# Fitting a nanobody to a Lactococcus helix-turn-helix protein

A surface that mixes hydrocarbon with polar groups poses a chemical problem: a binder must cover the oily parts without leaving charges or hydrogen-bonding groups stranded away from water. This site, on a helix-turn-helix domain-containing protein from Lactococcus, sets aromatic and aliphatic side chains among asparagines and lysines. Every structure and binding outcome described here is computed, not measured.

Target sequence: MKKENIVNANNRELQNFREYKNYSRYEMATKLEFSKSMYEKIELGFRNPSYNFLLKLKESFPDFDINLLFS

Starting nanobody: QVQLVESGGGLVQAGDSLRLSCAASGRTSNVIAMAWFRQAPGKEREFVAAIFPPLELTYYADSVRGRFTISKDNAKNTVNLRMNSLKSEDTAIYYCAAMELGDGGLTLLEGSFDYWGQGTQVTVSS

Folding the sequences together gives this model.
């Protein structure tokens, strides 16, 4: 009942994309201008991405369809 | 600071289609998302669909996924909800809402939306 319609990201789709681009988590975090720790929490599912994280992802990788994260 | 005006509601038969529109005006530069909510008689207002245009992201409640489509006409600053295969349980007042840039995660709770329209009635008869 307490699921407050929070939009949870599909962390596997983010991991798949990073691996497709052949980036380490550190390299991906650096590209998105986030700390490695914050990026890892999002990719591993411990934290939901913020609007700013998603905007930076869209700006840095226009070829990635963000809707895949919220299927 | 942002005004939202819904249009397109009405009375239709089950199985019909209907298109709602929401025109946004005023200081819309900080609006990051627009959404539709609905409230059936005796029920709480519930999320229907949202669009985050800068992200090219759309999101739908399970009850409408595959039947409803949210889209934005950036030239007119208008958000549309195309509703196909309407059912009697879709009967409700439909509200347009807008979310300004914030510092939290993405939530689709009505408290996350800063501006609201007055609503438009959709009635689906069987």
């Amino acid at each position: 009942m307490k699921k407050e319609n929070i939009v949870n990201a599909n962390n596997r789709e983010l991991q798949n994309f990073r691996e497709y681009k052949n980036y380490s988590r550190y390299e991906m975090a650096t590209k998105l201008e986030f700390s490695k720790s914050m990026y890892e929490k999002i990719e591993l599912g411990f934290r939901n991405p913020s609007y700013n994280f998603l905007l930076k992802l869209k700006e840095s990788f226009p070829d990635f369809d963000i809707n895949l994260l919220f299927s | 600071q942002v005004q939202l005006v819904e249009s397109g509601g009405g009375l239709v038969q089950a199985g019909d289609s209907l298109r709602l529109s929401c025109a946004a005006s005023g200081r819309t530069s900080n609006v990051i998302a627009m959404a539709w909510f609905r409230q059936a008689p005796g029920k709480e207002r519930e999320f229907v669909a949202a669009i985050f245009p800068p992200l090219e992201l759309t999101y739908y409640a399970d009850s409408v996924r595959g039947r409803f489509t949210i889209s934005k006409d950036n030239a007119k600053n208008t958000v549309n909800l195309r509703m196909n295969s309407l059912k009697s349980e879709d009967t409700a007042i439909y509200y347009c809402a807008a979310m300004e840039l914030g510092d939290g995660g993405l939530t689709l709770l009505e408290g996350s939306f800063d501006y609201w329209g007055q609503g438009t009635q959709v009635t689906v008869s069987s």

Numbering runs sequentially along each chain, not by an antibody scheme. Initially, the nanobody's CDR2 loop lies against target Tyr51, Leu54, Leu55, Lys58, Ile66, Asn67 and Phe70. CDR1 also touches that tyrosine, as does CDR3, which pairs its backbone with target Asn5 and Val7. Replacements are always in the binder and are made on the current lead, beginning with the starting nanobody.

## 1. Leu55→Gln

With Leu55→Gln, the design is predicted to bind far worse. The original CDR2 leucine nestles among target Tyr51, Leu54, Leu55 and Ile66, whereas the variant cannot be placed reliably. Glutamine is similar in size, so the likely problem is a polar amide in a hydrophobic patch.

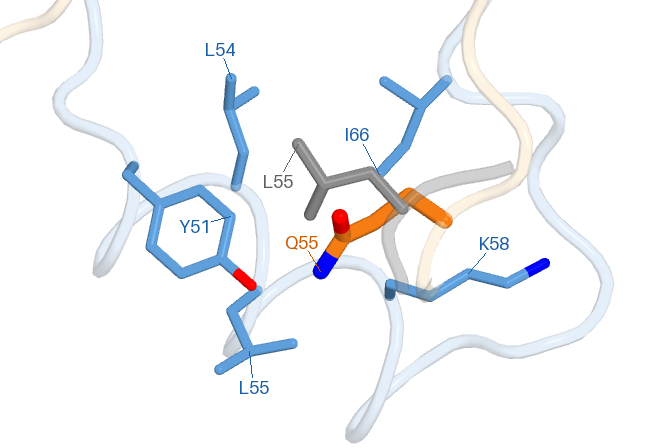
Leu55→Gln laid onto the earlier pose near target Tyr51, Leu54, Leu55 and Ile66, with the old side chain gray, the new one orange and target residues blue. In every panel, a dashed line is a polar contact in that particular model; only those that persist from model to model count as bonds in the text.

## 2. Leu106→Ile

Leu106→Ile leaves predicted binding about the same. In CDR3, the leucine touches target Tyr51 and Leu54 and forms a backbone hydrogen bond with target Val7. Isoleucine loses that bond and the tyrosine contact, but lies against target Val7 and Leu54, apparently a fair exchange. The lead keeps leucine.

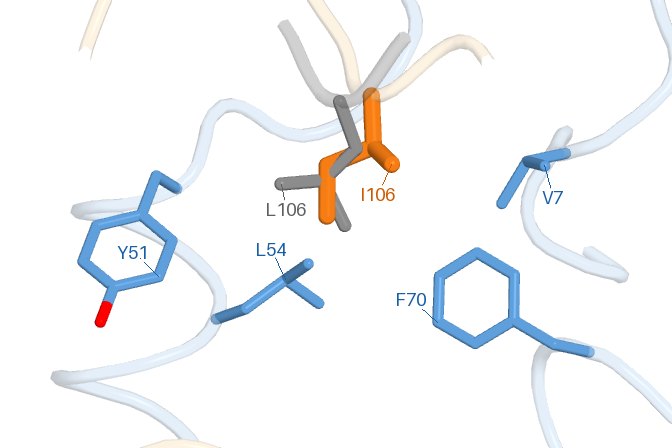
Leu106→Ile beside target Val7, Tyr51, Leu54 and Phe70.

## 3. Leu57→Ala

The Leu57→Ala design scores level with the current lead and is not adopted. Shortening this CDR2 side chain gives up contact with target Asn67 but preserves that with target Phe70. Binder Phe52 and Tyr59 gain contacts with target Ile6, and the former also reaches target Phe70, which may compensate.

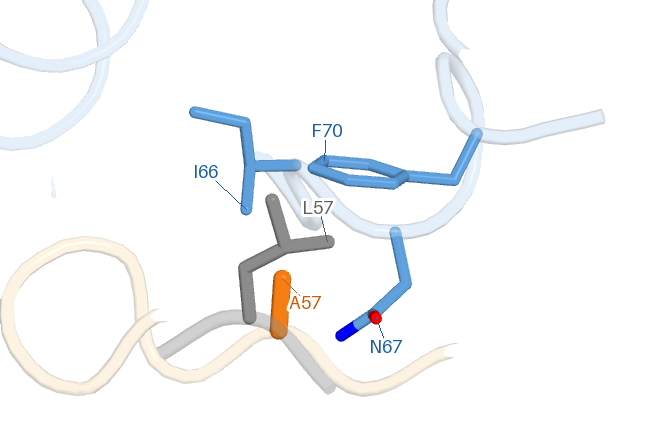
Leu57→Ala beside target Ile66, Asn67 and Phe70.

## 4. Leu106→Met

Predicted affinity is essentially unchanged by Leu106→Met. Methionine keeps leucine's contacts with target Tyr51 and Leu54 and adds target Ser50, while the backbone bond to target Val7 disappears. The position seems to accept several hydrophobic shapes, and leucine again stays.

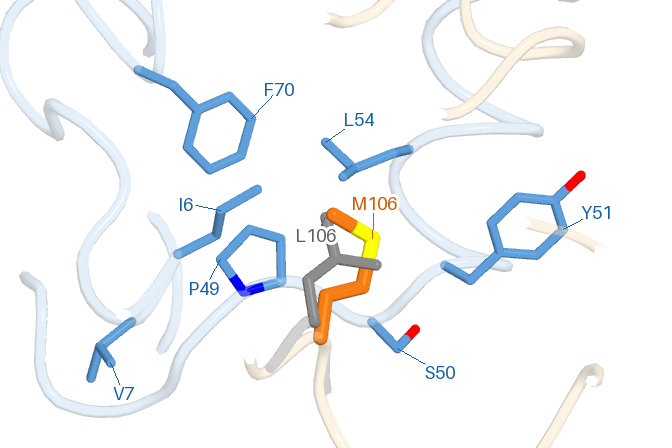
Leu106→Met among target Val7, Ser50, Tyr51 and Leu54.

## 5. Leu57→Tyr/Leu108→Phe

The pair Leu57→Tyr/Leu108→Phe is predicted to bind worse. In the current lead, binder Leu57 meets target Asn67 and Phe70, while CDR3 Leu108 touches target Val7 and bonds through its backbone to target Asn5. The variant has no dependable arrangement. Either ring could be too bulky, but their effects cannot be separated.

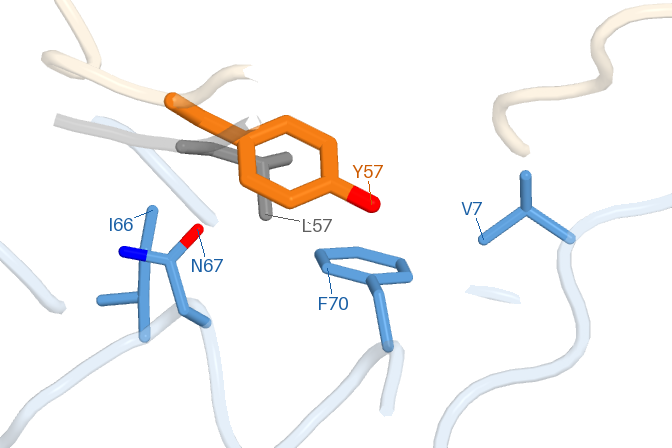
Leu57→Tyr near target Val7, Ile66, Asn67 and Phe70.

## 6. Leu57→Asn

Predicted binding is much weaker with Leu57→Asn. Leucine's fit against target Asn67 and Phe70 gives way to an uncertain complex. Since alanine is tolerated, lost bulk is an unlikely cause. More plausibly, the amide is costly to bury beside the target's phenyl ring.

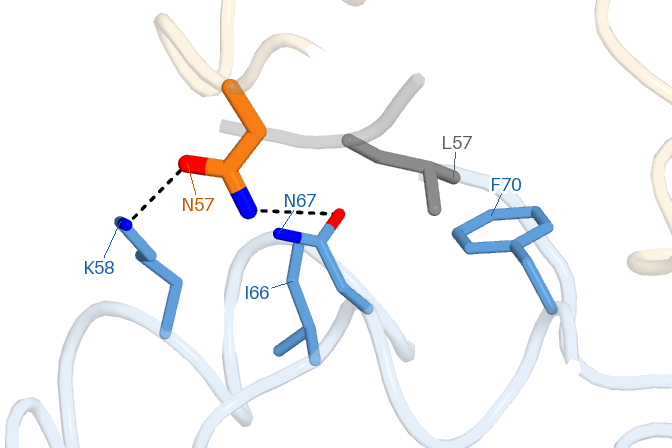
Leu57→Asn near target Lys58, Ile66, Asn67 and Phe70.

## 7. Tyr59→Trp

Tyr59→Trp makes no appreciable difference to predicted affinity and is set aside. This CDR2 position trades contact with target Val7 for target Phe70, while binder Leu106 takes up contact with the valine. The larger ring seems to redistribute hydrophobic contact without improving it.

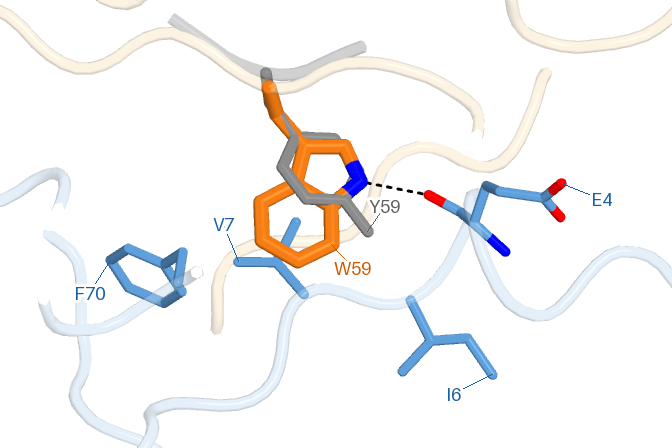
Tyr59→Trp beside target Ile6, Val7 and Phe70.

## 8. Glu56→Ser

After Glu56→Ser, the design is predicted to bind about as well as before. The CDR2 glutamate rests against target Lys58 and forms a salt bridge with it. Serine loses both interactions but keeps the backbone hydrogen bond to target Asn67. The ion pair may add little because water solvates both charges well. Glutamate remains in the lead.

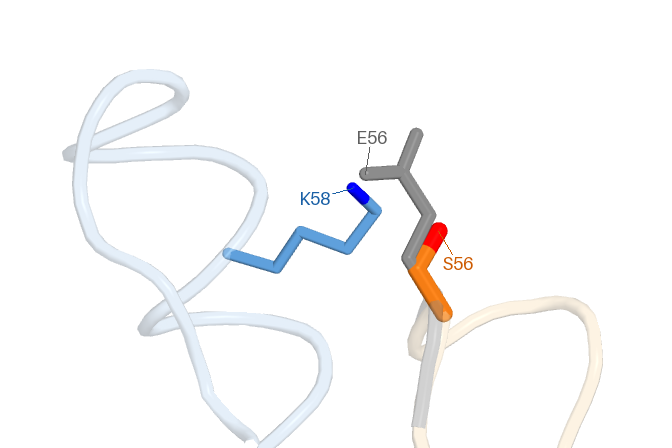
Glu56→Ser beside target Lys58.

## 9. Leu55→Trp/Leu101→Lys

Combining Leu55→Trp/Leu101→Lys gives a design that scores far below the current lead. Both leucines normally touch target Tyr51, the first from CDR2 and the second from CDR3, and the variant's position is unresolved. Tryptophan may overfill the hydrophobic patch, or lysine may bring an unpaired charge to it. Neither is tested alone.

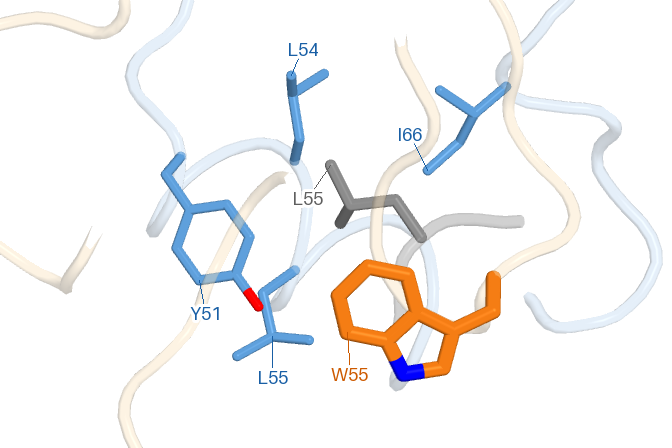
Leu55→Trp laid onto the earlier pose near target Tyr51, Leu54, Leu55 and Ile66.

## 10. Thr107→Tyr

Thr107→Tyr holds predicted binding roughly steady. The CDR3 threonine only grazes target Asn5, whereas tyrosine reaches target Ile6. An added hydrophobic contact thus need not bring a net gain, and the replacement is not kept.

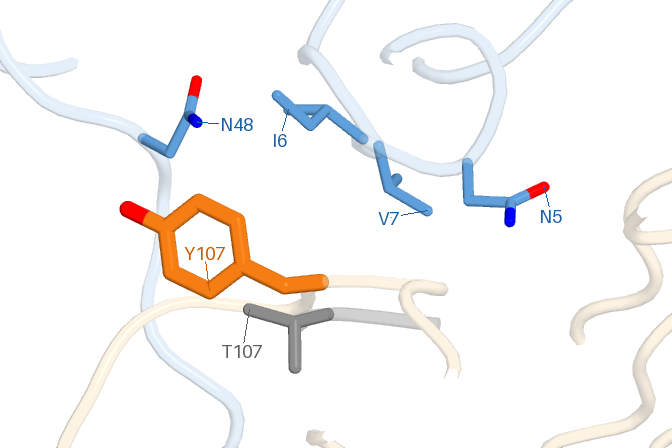
Thr107→Tyr near target Asn5, Ile6, Val7 and Asn48.

## 11. Leu55→Glu/Gly104→Ala

Predicted affinity is far lower for Leu55→Glu/Gly104→Ala. No trustworthy complex emerges. Glutamate puts a charge where leucine meets the target's hydrophobic patch, and alanine enlarges a CDR3 glycine that skims target Ser50 and Tyr51. The glutamine result makes glutamate a strong suspect, although alanine may contribute.

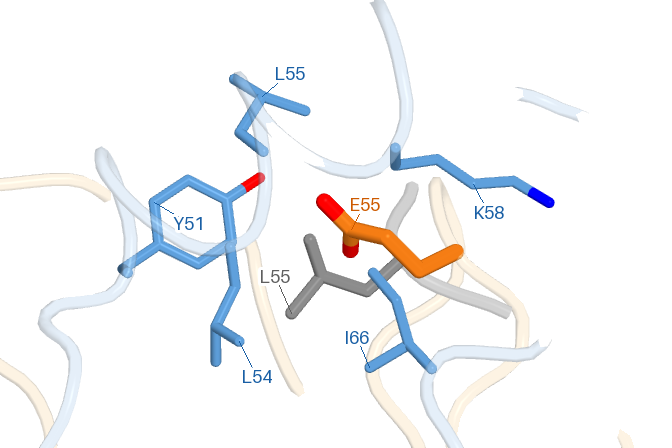
Leu55→Glu laid onto the earlier pose near target Tyr51, Leu54, Leu55, Lys58 and Ile66.

## 12. Gly105→Pro

With Gly105→Pro, the design is predicted to bind better and becomes the current lead. The CDR3 glycine merely brushes target Pro49 and Ser50, while proline settles against target Asn48. Neighboring binder Leu106 loses its contact with target Tyr51 but gains a backbone hydrogen bond with target Pro49. Proline restricts backbone rotation, so it may hold CDR3 in a shape that suits this target loop.

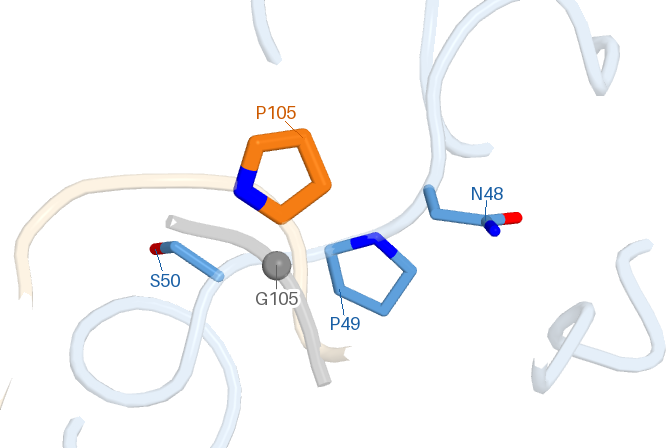
Gly105→Pro beside target Asn48, Pro49 and Ser50.

## 13. Phe52→Leu/Leu101→Phe

The double replacement Phe52→Leu/Leu101→Phe scores on a par with the current lead and is not retained. In CDR2, leucine nearly loses phenylalanine's contact with target Tyr51. In CDR3, the new ring keeps contact with that tyrosine and adds target Asn52, while binder Pro105 reaches target Arg47. A loss and a gain may cancel, or both replacements may be neutral.

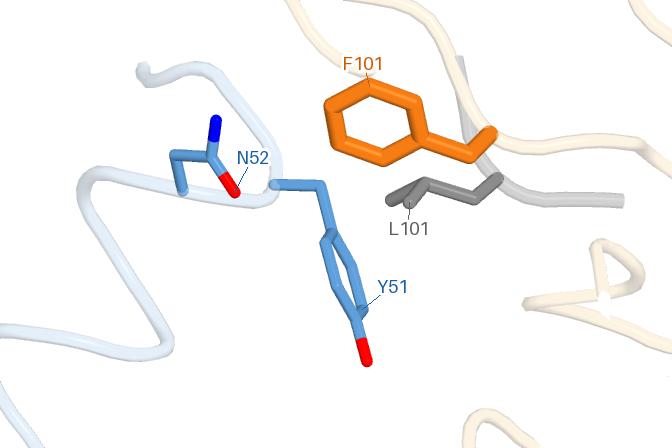
Leu101→Phe beside target Tyr51 and Asn52.

## 14. Leu101→Tyr

Predicted binding is stronger with Leu101→Tyr, which joins Pro105 in the lead. Both old and new side chains lie against target Tyr51, and binder Tyr59 loses contact with target Val7, so the contacts alone do not explain the gain. An aromatic face with a polar tip may suit the boundary between the target's Tyr51 and Asn52.

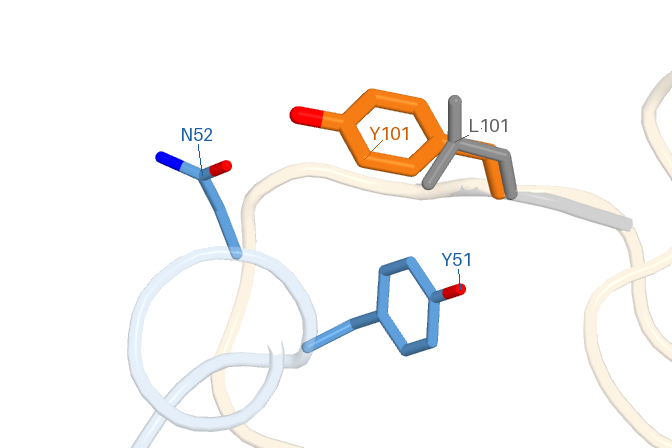
Leu101→Tyr beside target Tyr51 and Asn52.

## 15. Leu57→Trp/Leu108→Tyr

The Leu57→Trp/Leu108→Tyr design is predicted to bind much worse. In the current lead, binder Leu57 contacts target Ile66, Asn67 and Phe70, and binder Leu108 touches target Asn5. With both enlarged, the docking becomes uncertain. This echoes design 5 and suggests crowding, again without showing which position is responsible.

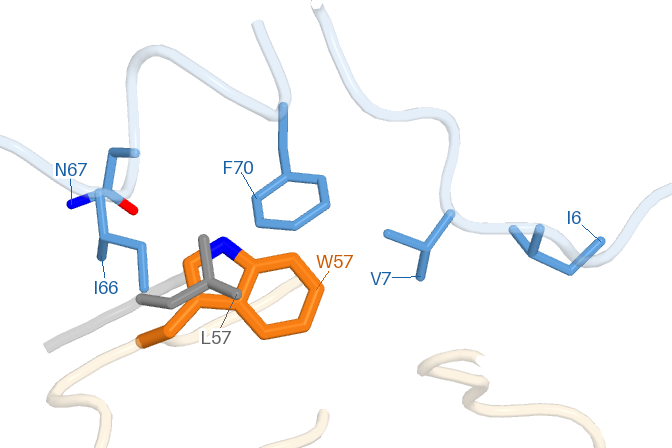
Leu57→Trp near target Ile66, Asn67 and Phe70.

## 16. Pro54→Gly/Tyr59→Ile

Together, Pro54→Gly/Tyr59→Ile give higher predicted affinity, and both enter the lead. Like the proline, glycine only lightly touches target Tyr51 and Lys58, though it also brushes target Leu55. Isoleucine preserves the contact that tyrosine by now makes with target Phe70.

Elsewhere, binder Phe52 gains contact with target Tyr51, binder Leu55 regains target Ile66, and binder Tyr101 forms a hydrogen bond with target Asn52. A more flexible, less bulky CDR2 may let its neighbors seat better, but neither replacement can be credited alone.

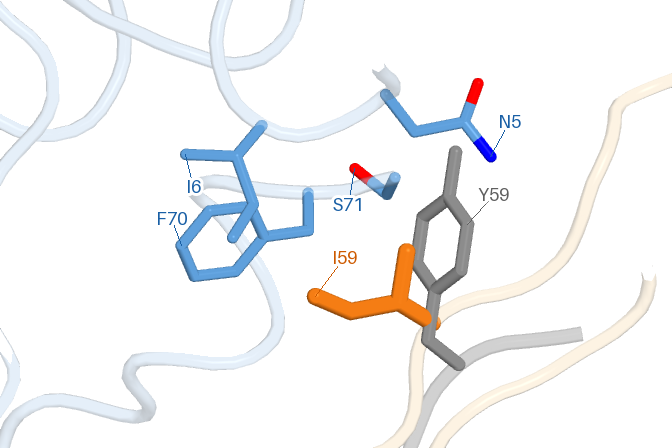
Tyr59→Ile near target Asn5, Ile6 and Phe70.

## 17. Phe52→Trp/Ile59→Tyr

Predicted affinity stays about the same with Phe52→Trp/Ile59→Tyr, so the lead stands. The two positions keep their respective contacts with target Tyr51 and Phe70, and both add target Val7. Binder Leu106 gains contacts too, but binder Phe47, Leu55 and Pro105 lose theirs with target Asn5, Ile66 and Arg47, respectively. The gains and losses appear to balance.

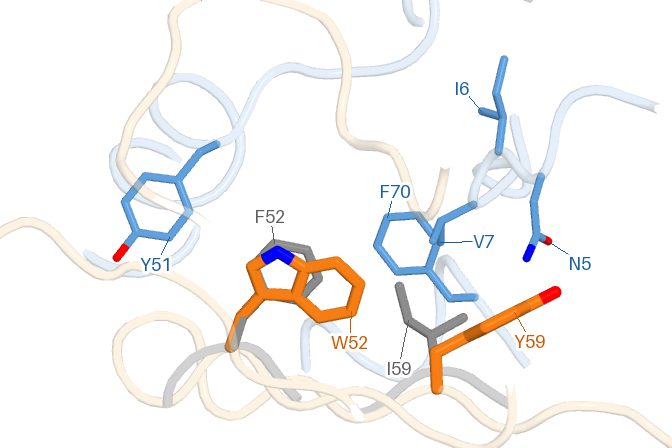
Phe52→Trp/Ile59→Tyr among target Ile6, Val7, Tyr51 and Phe70.

## 18. Ile59→Tyr/Gly104→Ser

Ile59→Tyr/Gly104→Ser scores below the current lead. Tyrosine touches target Phe70 as isoleucine does, and serine stays as marginal to target Ser50 and Tyr51 as glycine, so the contacts offer no explanation. Serine might disfavor a turn that glycine allows, but the tyrosine could also be responsible.

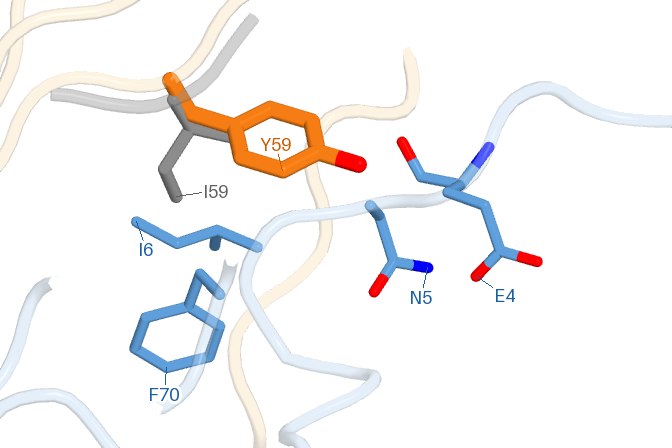
Ile59→Tyr near target Asn5, Ile6 and Phe70.

## The resulting nanobody

Design 16 is the best overall, carrying Pro54→Gly/Tyr59→Ile/Leu101→Tyr/Gly105→Pro. It is predicted to bind far better than the starting nanobody, with moderate confidence in the modelled interface.

Final sequence: QVQLVESGGGLVQAGDSLRLSCAASGRTSNVIAMAWFRQAPGKEREFVAAIFPGLELTIYADSVRGRFTISKDNAKNTVNLRMNSLKSEDTAIYYCAAMEYGDGPLTLLEGSFDYWGQGTQVTVSS

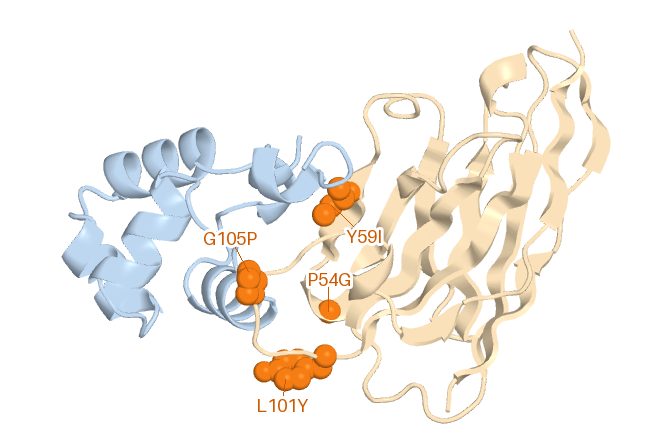
The whole final complex, with the target pale blue, the binder pale orange and side chains that differ from the start as orange spheres.

## What this target asks of a binder

The predictions favor a hydrophobic center built around target Tyr51, which binder Ile32, Phe52, Leu55, Tyr101 and Leu106 all touch. Binder position 55 is best served by leucine, which also meets target Leu54, Leu55 and Ile66. Position 57 suits a small or medium nonpolar side chain against target Phe70. Position 59 accepts several hydrophobic residues, with isoleucine favored in combination with Gly54.

In CDR3, the predictions favor tyrosine at 101, beside target Tyr51 and Asn52, and proline at 105, against target Arg47 and Asn48. Position 106 tolerated leucine, isoleucine and methionine in the starting design. Backbone hydrogen bonds from binder Glu56 and Thr58 to target Asn67, and from binder Leu106 to target Asn48 and Pro49, flank the center, while the salt bridge to target Lys58 appears dispensable.

The clearest things to avoid are polar amides at binder positions 55 and 57. Paired replacements also caution, less conclusively, against charge or great bulk at 55, lysine at 101, aromatic rings at both 57 and 108, and replacing Gly104.